The binder covers a patch of pyruvate dehydrogenase E2 from *Stigmatella aurantiaca* where the edges of strands meet several loops, and where aromatic rings lie close to polar side chains and a few acids. The binding effects discussed here, like the structures, were computed and not measured in a laboratory.

Target sequence, possibly one domain of the protein: MATRAPGGFVVLALKGTNTRMNVFEVNASDLAGINQLSINAPAGSLVVINIRGASATLSNLGIAMGGGINQKGILYNFVDATTLQASSIGLWGTVLAPYARVTFNNGAWDGGIYAVSMTGTAEGHLNVLRDRAACP

Starting binder, a nanobody: QVQLVESGGGLVQVGGSLRLSCVVSGSFSIPLSMGWYRQAPGKRREMVADIQRDGSTKYAGSVKGRFTISRDNAKKTSYLQMNNVKPEDTGVYYCRLLSFNVYWGQGTQVTVSS

Modelled complex:
């Protein structure tokens, strides 16, 4: 899944072709060592990223969207994390972290965050997650 | 589309100074950080300096005390002031913008002559 660019730039690429729903399984550790998360999926579809691991760190990470997907169709499902630390990242989409205390500094999100608690300096922009299977 | 244009590179003598500029144009979301990376032939691209939206900075150990990063948000520009340059500072310097996506410039060559 991860690809390596010259000079150590690491991209995790998630590509889905289903016009309704694309589900991906990743470990939180897979996100800690990357420079970019690339999400490619059809317009109007839903991307669900199931992220496993007791703690997660997202730092200096760019998120690119392609294929027509936008932030209303992306769900980051932190299945079991009890801590989520984010810094210097712009999150396209909705974070579901039902067991996590979130610290988010020097960043922004465009979507939503559902967590036990959230602290930090990040800027939020509301964009509600699109209802699943709602494809006119 | 976002474009990053570096300028100010060139030849500089050991111990000299050089100022790199990166102008960002195009339509992008919130600029979260701006930074400078460099790559010498045969080596990995490495972080040199980074400046966050709130003005906080981070430097590679090899340049701390000699290089200063700054940004002018109104001009959408970042600057890298390189003082007391050393031969190991030679390389291609890349501007980086982190918004939500990561954007890179094409690079500008800095060559330190002894």
């Amino acid at each position: 899944m991860a690809t390596r660019a010259p000079g150590g730039f690491v991209v995790l690429a998630l590509k889905g072709t289903n016009t309704r729903m694309n589900v991906f399984e990743v470990n939180a550790s897979d996100l800690a060592g990357i420079n970019q998360l690339s999400i490619n999926a059809p317009a109007g579809s839903l991307v669900v990223i199931n992220i496993r691991g007791a703690s997660a760190t997202l730092s200096n990470l760019g998120i690119a969207m392609g294929g027509g997907i936008n932030q209303k169709g992306i769900l980051y499902n932190f299945v079991d994390a009890t801590t989520l630390q984010a810094s210097s990242i712009g999150l396209w989409g909705t974070v579901l972290a039902p067991y996590a205390r979130v610290t988010f500094n020097n960043g922004a999100w465009d979507g939503g965050i559902y967590a036990v608690s959230m602290t930090g300096t990040a800027e939020g922009h509301l964009n509600v997650l699109r209802d699943r299977a709602a494809c006119p | 589309q976002v474009q990053l244009v570096e300028s100010g590179g060139g030849l500089v003598q050991v111990g000299g100074s050089l100022r790199l500029s990166c102008v960002v144009s195009g339509s992008f979301s919130i600029p979260l950080s701006m930074g400078w990376y460099r790559q010498a032939p045969g080596k990995r691209r490495e972080m040199v300096a980074d400046i966050q939206r709130d003005g906080s900075t981070k430097y590679a150990g090899s340049v701390k005390g000699r290089f200063t990063i700054s940004r002018d948000n109104a001009k959408k520009t970042s600057y890298l002031q390189m003082n007391n340059v050393k031969p190991e500072d030679t390389g291609v310097y890349y501007c980086r913008l982190l918004s939500f996506n990561v954007y890179w410039g094409q690079g500008t060559q800095v060559t330190v002559s002894s």

Residues are numbered sequentially along each chain, not by an antibody scheme. On the target, Phe9, Trp92 and Trp109 offered aromatic surface, Asn60, Ser88 and Asn106 offered hydrogen-bonding groups, and Asp110 and Glu123 brought negative charge. Glycines such as Gly90 and Gly107 left stretches with no side chain. The binder's three loops, CDR1, CDR2 and CDR3, supplied most of the positions discussed below. The starting design was the first baseline, but the model could not place it reliably on the target, so its contacts were unknown.

## Candidate 1: positions 56 and 100

The substitutions were p.Ser56Phe + p.Phe100Tyr. The first put a large aromatic ring in place of a small polar residue in CDR2. The second added a hydroxyl to an aromatic ring in CDR3. No reliable contacts were known for either old residue.

With p.Ser56Phe + p.Phe100Tyr, this binder was predicted to grip the target worse than the baseline. The new residues had no dependable placement either, so the contacts could not explain the result. The baseline was unchanged.

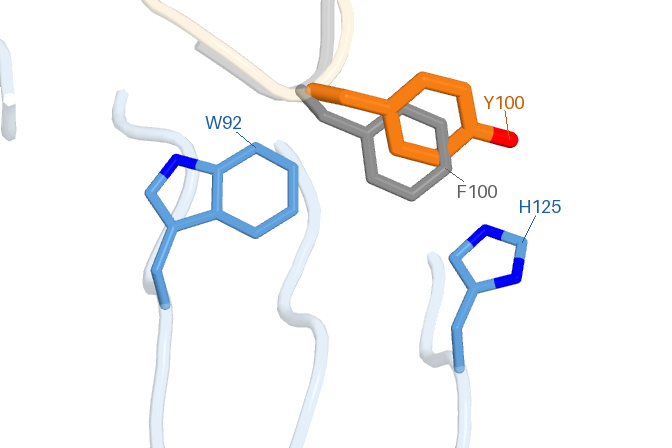
Close-up of p.Phe100Tyr near the target's Trp92 and His125, with the old side chain gray, the new one orange and the target's residues blue; the old binder is laid onto the new pose. Dashes in these pictures mark polar contacts in a single prediction; a bond that most other predictions lack is treated as absent in the text.

## Candidate 2: positions 31, 52 and 101

The substitutions were p.Pro31Leu + p.Gln52Glu + p.Asn101Thr, one in each CDR. Position 31 exchanged a rigid proline for a flexible aliphatic residue, position 52 gained a negative charge, and position 101 kept a polar side chain of a different shape. The old contacts were again unknown.

For p.Pro31Leu + p.Gln52Glu + p.Asn101Thr, the computed outcome was a binder likely far tighter than the baseline. Glu52 now hydrogen-bonded to the target's Ser88 and Asn106, and the Thr101 side chain hydrogen-bonded to the backbone of Ile63. Leu31 made no steady contact with the target. The two polar side chains probably helped by meeting polar partners, but the three effects could not be separated. All three substitutions were carried into the new baseline.

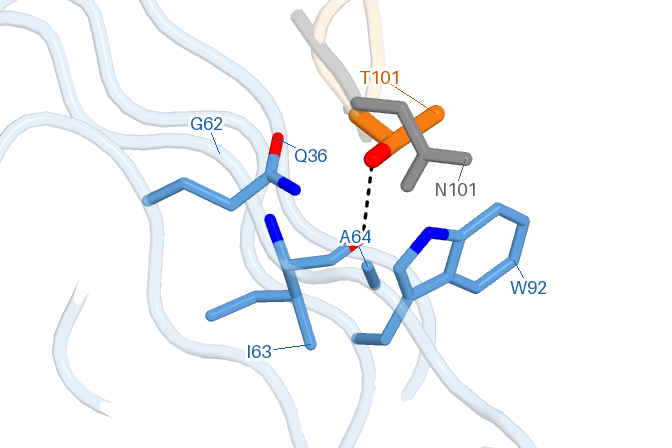
Close-up of p.Asn101Thr with the target's Gln36, Gly62, Ile63, Ala64 and Trp92.

## Candidate 3: positions 52, 100 and 101

The substitutions were p.Glu52Thr + p.Phe100Met + p.Thr101Leu. Glu52 hydrogen-bonded to Ser88 and Asn106, and Thr101 to the backbone of Ile63. Phe100 lay against Gly90, Leu91, Trp92, Ala108, Trp109 and Asp110, and shared a backbone-to-backbone hydrogen bond with Ile63.

Against the target, the p.Glu52Thr + p.Phe100Met + p.Thr101Leu candidate was predicted to perform worse than the baseline. Thr52 made only slight contact with Ser88 and Asn106. Met100 kept much of the packing but lost Leu91 and the backbone bond, while Leu101 packed against Ile63 and Trp92. Binder Val102 picked up a backbone bond with Ile63, yet Ser33 and Asp54 lost their bonds to Asn60 and Asn106. A likely factor was that leucine's side chain cannot hydrogen-bond as threonine's did. The baseline stood.

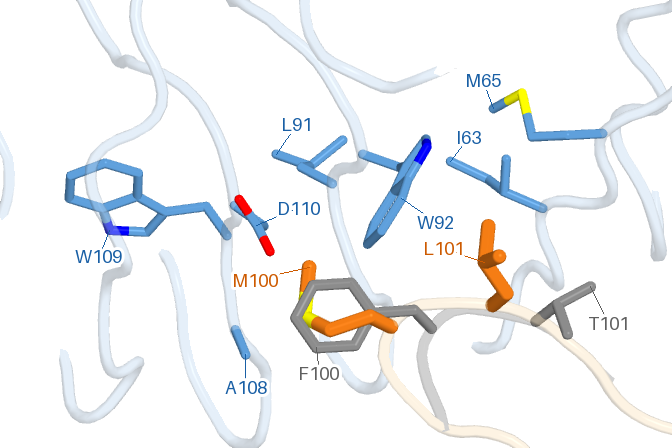
Close-up of p.Phe100Met and p.Thr101Leu with the target's Ile63, Met65, Leu91, Trp92, Ala108, Trp109 and Asp110.

## Candidate 4: positions 32 and 54

The substitutions were p.Leu32Tyr + p.Asp54Arg. Leu32, in CDR1, packed against the target's Gly107. Asp54, in CDR2, packed against Asn106 and hydrogen-bonded to it.

Under the p.Leu32Tyr + p.Asp54Arg candidate, interaction with the target was predicted to be strongly disfavoured relative to the baseline. The model no longer placed either residue reliably. Arginine reversed the charge at position 54 and tyrosine added bulk at 32; either may have contributed. The baseline stood.

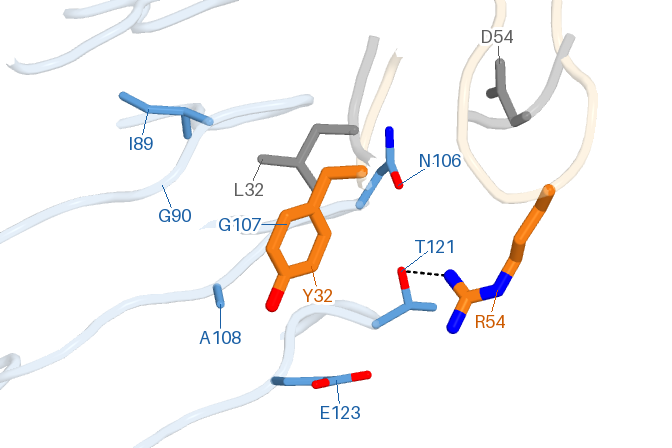
Close-up of p.Leu32Tyr and p.Asp54Arg with the target's Ile89, Gly90, Asn106, Gly107, Ala108, Thr121 and Glu123.

## Candidate 5: positions 30, 96 and 100

The substitutions were p.Ile30Leu + p.Arg96Asp + p.Phe100Met. Ile30, in CDR1, packed against Ala108 and Glu123. Arg96, in CDR3, hydrogen-bonded to Asn60, and Phe100 held its broad contact around Trp92 and Trp109.

With p.Ile30Leu + p.Arg96Asp + p.Phe100Met, this binder was predicted to grip the target far worse than the baseline. No trustworthy placement remained. The swap of a long positive side chain for a short negative one at position 96 was a plausible cause, though the other two changes could also have mattered. The baseline stood.

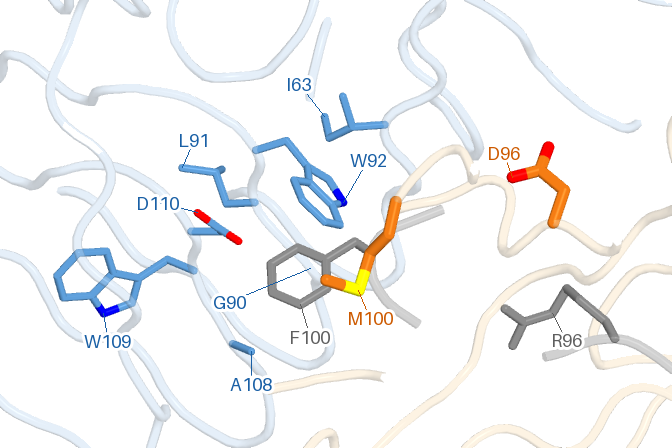
Close-up of p.Phe100Met and p.Arg96Asp with the target's Ile63, Gly90, Leu91, Trp92, Ala108, Trp109 and Asp110.

## Candidate 6: positions 30 and 99

The substitutions were p.Ile30Val + p.Ser99Pro. Ile30 packed against Ala108 and Glu123, while Ser99, in CDR3, made only marginal contact with Gly90.

For p.Ile30Val + p.Ser99Pro, the computed outcome was a binder likely far looser than the baseline. Neither new residue could be placed with confidence. Proline restricts the backbone, which may have disturbed CDR3, but the pairing left this unproven. The baseline stood.

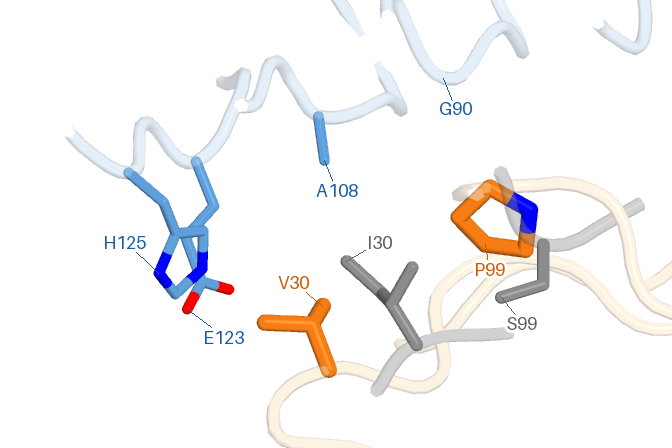
Close-up of p.Ser99Pro and p.Ile30Val with the target's Gly90, Ala108, Glu123 and His125.

## Candidate 7: positions 32 and 33

The substitutions were p.Leu32Asp + p.Ser33Lys, neighbours in CDR1. Leu32 packed against Gly107, and Ser33 hydrogen-bonded to Asn60.

Against the target, the p.Leu32Asp + p.Ser33Lys candidate was predicted to perform far worse than the baseline. The modelled placement was lost. A probable reason was that two charged side chains had replaced a nonpolar one and a small neutral one. The baseline stood.

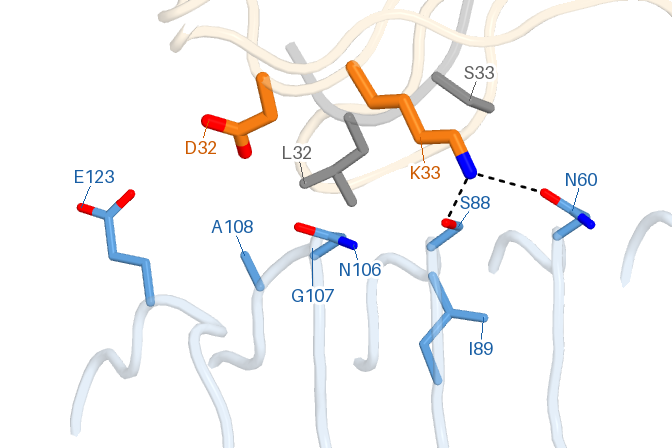
Close-up of p.Leu32Asp and p.Ser33Lys with the target's Asn60, Ser88, Ile89, Asn106, Gly107, Ala108 and Glu123.

## Candidate 8: positions 30 and 32

The substitutions were p.Ile30Ser + p.Leu32Val. Ile30 packed against Ala108 and Glu123, and Leu32 against Gly107.

Under the p.Ile30Ser + p.Leu32Val candidate, interaction with the target was predicted to be disfavoured relative to the baseline. Ser30 hydrogen-bonded to Glu123, and Val32 packed against Ser88, Ile89 and Gly107. Elsewhere, Ser33 lost its bond to Asn60, Leu98 its packing on Ser88, and Phe100 its contact with Leu91. The small, polar serine probably gave up useful nonpolar packing at position 30. The baseline stood.

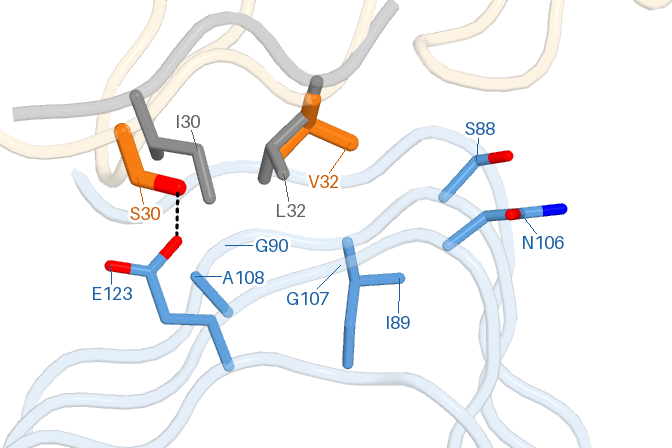
Close-up of p.Leu32Val and p.Ile30Ser with the target's Ser88, Ile89, Gly90, Asn106, Gly107, Ala108 and Glu123.

## Candidate 9: positions 32, 52 and 98

The substitutions were p.Leu32Thr + p.Glu52Asn + p.Leu98Met. Leu32 packed against Gly107, Glu52 hydrogen-bonded to Ser88 and Asn106, and Leu98, in CDR3, packed against Asn60, Leu61 and Ser88.

With p.Leu32Thr + p.Glu52Asn + p.Leu98Met, this binder was predicted to grip the target far worse than the baseline. The model found no dependable arrangement. At position 52 the side chain had become shorter and lost its charge, which may have cost the polar contacts, but three changes came together. The baseline stood.

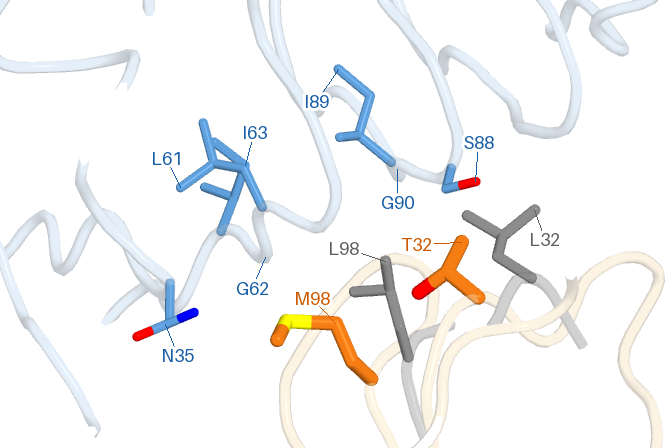
Close-up of p.Leu98Met and p.Leu32Thr with the target's Asn35, Leu61, Gly62, Ile63, Ser88, Ile89 and Gly90.

## Candidate 10: positions 52 and 99

The substitutions were p.Glu52Asp + p.Ser99Thr. Glu52 hydrogen-bonded to Ser88 and Asn106; Ser99 only grazed Gly90. Both changes were conservative: one kept the charge, the other the hydroxyl.

For p.Glu52Asp + p.Ser99Thr, the computed outcome was a binder likely far looser than the baseline. Neither residue kept a reliable position. Aspartate's shorter reach may have been a factor, as may threonine's extra bulk. The baseline stood.

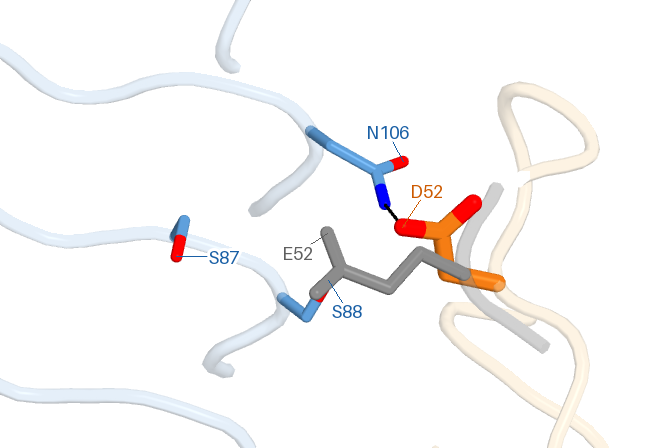
Close-up of p.Glu52Asp with the target's Ser87, Ser88 and Asn106.

## Candidate 11: positions 32 and 33

The substitutions were p.Leu32Val + p.Ser33Leu. Leu32 packed against Gly107, and Ser33 hydrogen-bonded to Asn60, so the second change gave up a polar side chain for a nonpolar one.

Against the target, the p.Leu32Val + p.Ser33Leu candidate was predicted to perform better than the baseline. Val32 packed against Ser88, Ile89 and Gly107, and Leu33 against Asn60. Phe100 gained His125 but lost Leu91, and Leu98 lost Ser88. Added nonpolar packing from CDR1 probably outweighed the lost hydrogen bond. Val32 and Leu33 both joined the baseline.

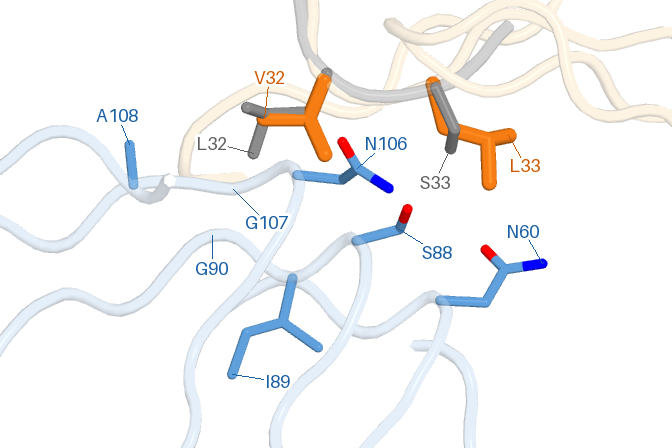
Close-up of p.Leu32Val and p.Ser33Leu with the target's Asn60, Ser88, Ile89, Gly90, Asn106, Gly107 and Ala108.

## Candidate 12: positions 96 and 98

The substitutions were p.Arg96Tyr + p.Leu98Val. Arg96 packed against Phe9 and hydrogen-bonded to Asn60, while Leu98 packed against Asn60 and Leu61.

Under the p.Arg96Tyr + p.Leu98Val candidate, interaction with the target was predicted to be strongly disfavoured relative to the baseline. Both residues lost their confident placement. Tyrosine lacks arginine's positive charge, and valine is smaller than leucine; either loss may have counted. The baseline stood.

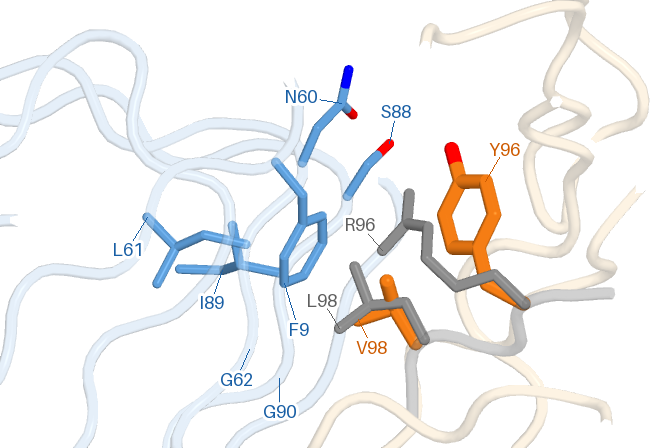
Close-up of p.Leu98Val and p.Arg96Tyr with the target's Phe9, Asn60, Leu61, Gly62, Ser88, Ile89 and Gly90.

## Candidate 13: positions 30, 33 and 53

The substitutions were p.Ile30Met + p.Leu33Pro + p.Arg53Pro. Ile30 packed against Ala108 and Glu123, and Leu33 against Asn60. Arg53, in CDR2, lightly touched Asn106, Gly107 and Glu123.

With p.Ile30Met + p.Leu33Pro + p.Arg53Pro, this binder was predicted to grip the target far worse than the baseline. No reliable pose emerged. Two prolines, each limiting backbone freedom, may well have disturbed the loops. The baseline stood.

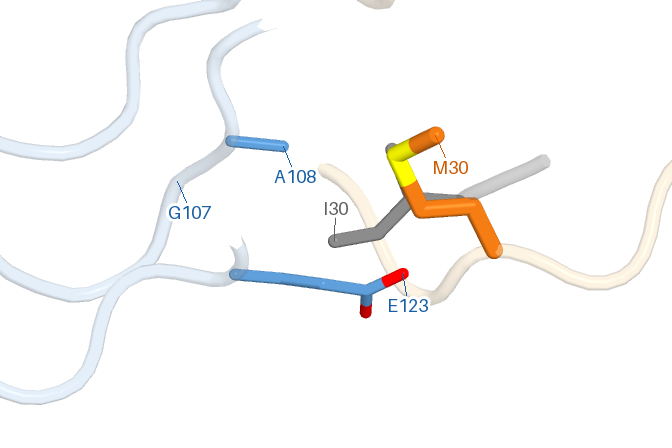
Close-up of p.Ile30Met with the target's Gly107, Ala108 and Glu123, the candidate laid onto the earlier design's pose.

## Candidate 14: positions 29 and 101

The substitutions were p.Ser29Lys + p.Thr101Trp. Ser29, in CDR1, had no steady contact with the target. Thr101 hydrogen-bonded to the backbone of Ile63 and packed against Trp92.

For p.Ser29Lys + p.Thr101Trp, the computed outcome was a binder likely far looser than the baseline. Neither residue was placed reliably. Tryptophan is much larger than threonine and probably did not fit the same space. The baseline stood.

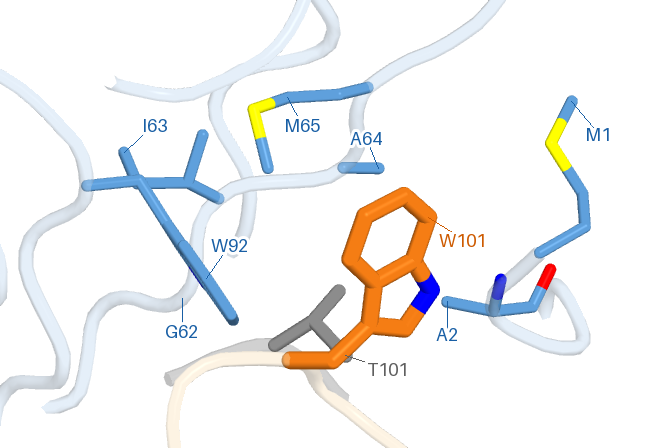
Close-up of p.Thr101Trp with the target's Met1, Ala2, Gly62, Ile63, Ala64, Met65 and Trp92.

## Candidate 15: positions 50, 54 and 100

The substitutions were p.Asp50Asn + p.Asp54Gly + p.Phe100Leu. In CDR2, Asp50 hydrogen-bonded to Asn60, and Asp54 both bonded to and packed against Asn106. Phe100 packed against Gly90, Trp92, Ala108, Trp109, Asp110 and His125.

Against the target, the p.Asp50Asn + p.Asp54Gly + p.Phe100Leu candidate was predicted to perform far worse than the baseline. The confident placement disappeared. Two negative charges and an aromatic ring had gone at once, a plausible cause that could not be divided further. The baseline stood.

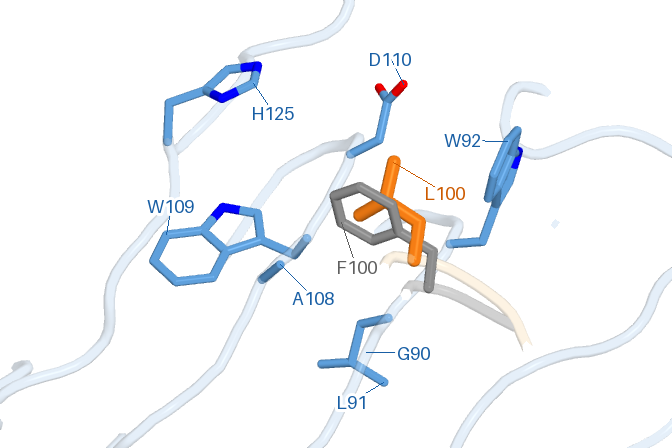
Close-up of p.Phe100Leu with the target's Gly90, Leu91, Trp92, Ala108, Trp109, Asp110 and His125.

## Candidate 16: positions 53 and 99

The substitutions were p.Arg53Asn + p.Ser99Asn. Arg53 lightly touched Asn106, Gly107 and Glu123, and Ser99 had marginal contact with Gly90.

Under the p.Arg53Asn + p.Ser99Asn candidate, interaction with the target was predicted to be strongly disfavoured relative to the baseline. The old contacts were too slight to explain so large a drop. Loss of a positive charge near Glu123 may have contributed. The baseline stood.

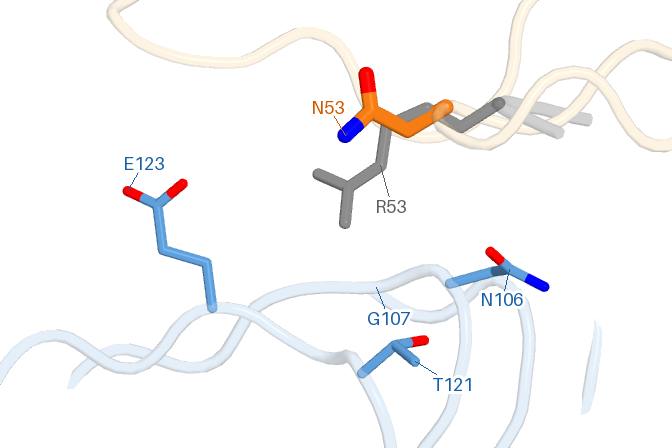
Close-up of p.Arg53Asn with the target's Asn106, Gly107, Thr121 and Glu123.

## Candidate 17: positions 30 and 102

The substitutions were p.Ile30Val + p.Val102Thr. Ile30 packed against Ala108 and Glu123, and Val102, at the end of CDR3, against Phe9.

With p.Ile30Val + p.Val102Thr, this binder was predicted to grip the target better than the baseline. Val30 kept Ala108 but not Glu123. Thr102 still packed against Phe9, and its backbone hydrogen-bonded to Gln36. The Thr101 side chain also gained a bond to Gln36, Met47 packed against Gly7, and Phe100 regained Leu91. The extra polar contacts at Gln36 probably helped, although the two substitutions were not separated. Both entered the baseline.

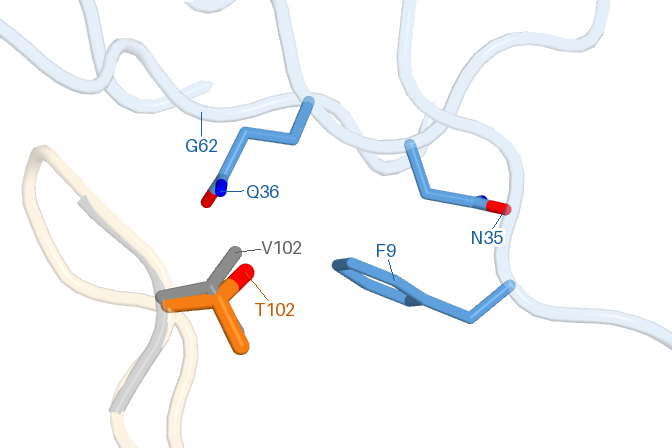
Close-up of p.Val102Thr with the target's Phe9, Asn35, Gln36 and Gly62.

## Candidate 18: positions 54 and 100

The substitutions were p.Asp54Gly + p.Phe100Pro. Asp54 hydrogen-bonded to and packed against Asn106. Phe100 packed against seven residues from Gly90 to His125 and shared its backbone bond with Ile63.

For p.Asp54Gly + p.Phe100Pro, the computed outcome was a binder likely far looser than the baseline. The binder settled in a different pose, where Gly54 had no steady contact and Pro100 reached only Trp92. Proline offers neither phenylalanine's size nor its aromatic ring, a likely part of the loss. The baseline stood.

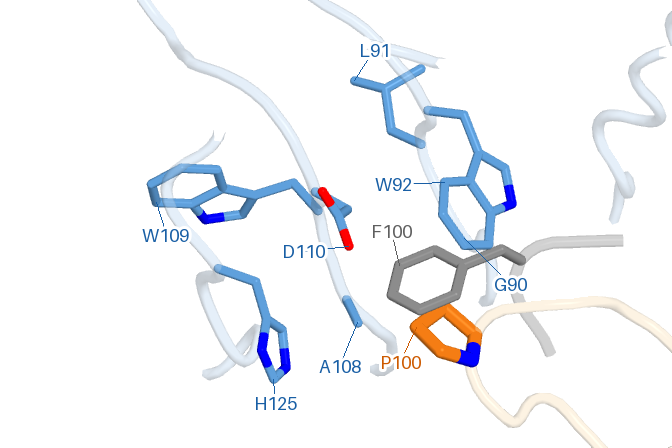
Close-up of p.Phe100Pro with the target's Gly90, Leu91, Trp92, Ala108, Trp109, Asp110 and His125.

## The best design and what the target wants

The best design was the baseline left by candidate 17, predicted to bind far better than the start. It carried Val30, Leu31, Val32, Leu33, Glu52, Thr101 and Thr102.

Final binder sequence: QVQLVESGGGLVQVGGSLRLSCVVSGSFSVLVLMGWYRQAPGKRREMVADIERDGSTKYAGSVKGRFTISRDNAKKTSYLQMNNVKPEDTGVYYCRLLSFTTYWGQGTQVTVSS

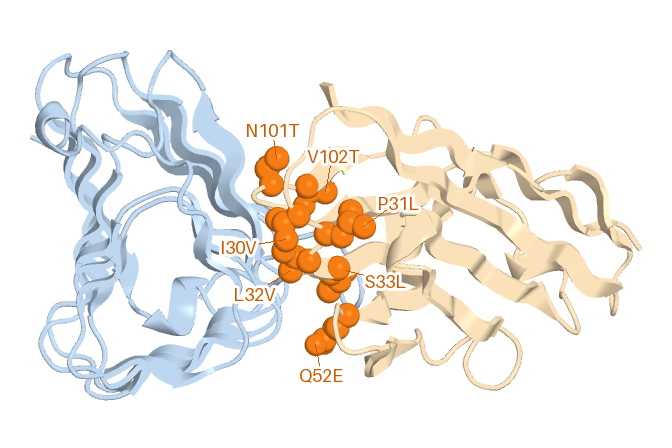
The whole final complex, with the target pale blue, the binder pale orange, and the side chains that differ from the start shown as orange spheres.

The predictions favored a large aromatic residue at binder position 100, where Phe100 covered Trp92, Trp109 and their neighbours. Tyrosine, methionine, leucine and proline all appeared in candidates that fared worse, though always with other changes, and tyrosine was tried before any reliable pose existed. Next to it, position 101 favored threonine, small and able to hydrogen-bond to the Ile63 backbone; leucine and tryptophan came with losses.

CDR2 favored acids of the right length. Glu52 reached Ser88, while threonine, asparagine and even aspartate there came with poorer predictions. Asp50 and Asp54 faced Asn60 and Asn106, and every candidate that replaced them fell far behind. Arg53 formed a salt bridge with Glu123 in the final model, so a positive charge looked worth keeping there.

CDR1 favored compact nonpolar side chains: valine at 30 and 32, leucine at 33. Charged residues at 32 and 33 were best avoided, as was proline at 33. Valine at 30 also appeared in a losing candidate, but beside p.Ser99Pro, so the valine was probably not the main fault there.

In CDR3, Arg96 and Leu98 were best kept for Asn60, Phe9 and Leu61, since the candidates that changed them lost heavily. Thr102 suited the edge near Phe9 and Gln36. Ser99 was best left alone: proline, threonine and asparagine all came with large predicted losses, which its faint contact with Gly90 does not explain. Because nearly all these lessons rest on combined substitutions, single changes would be the natural way to test them.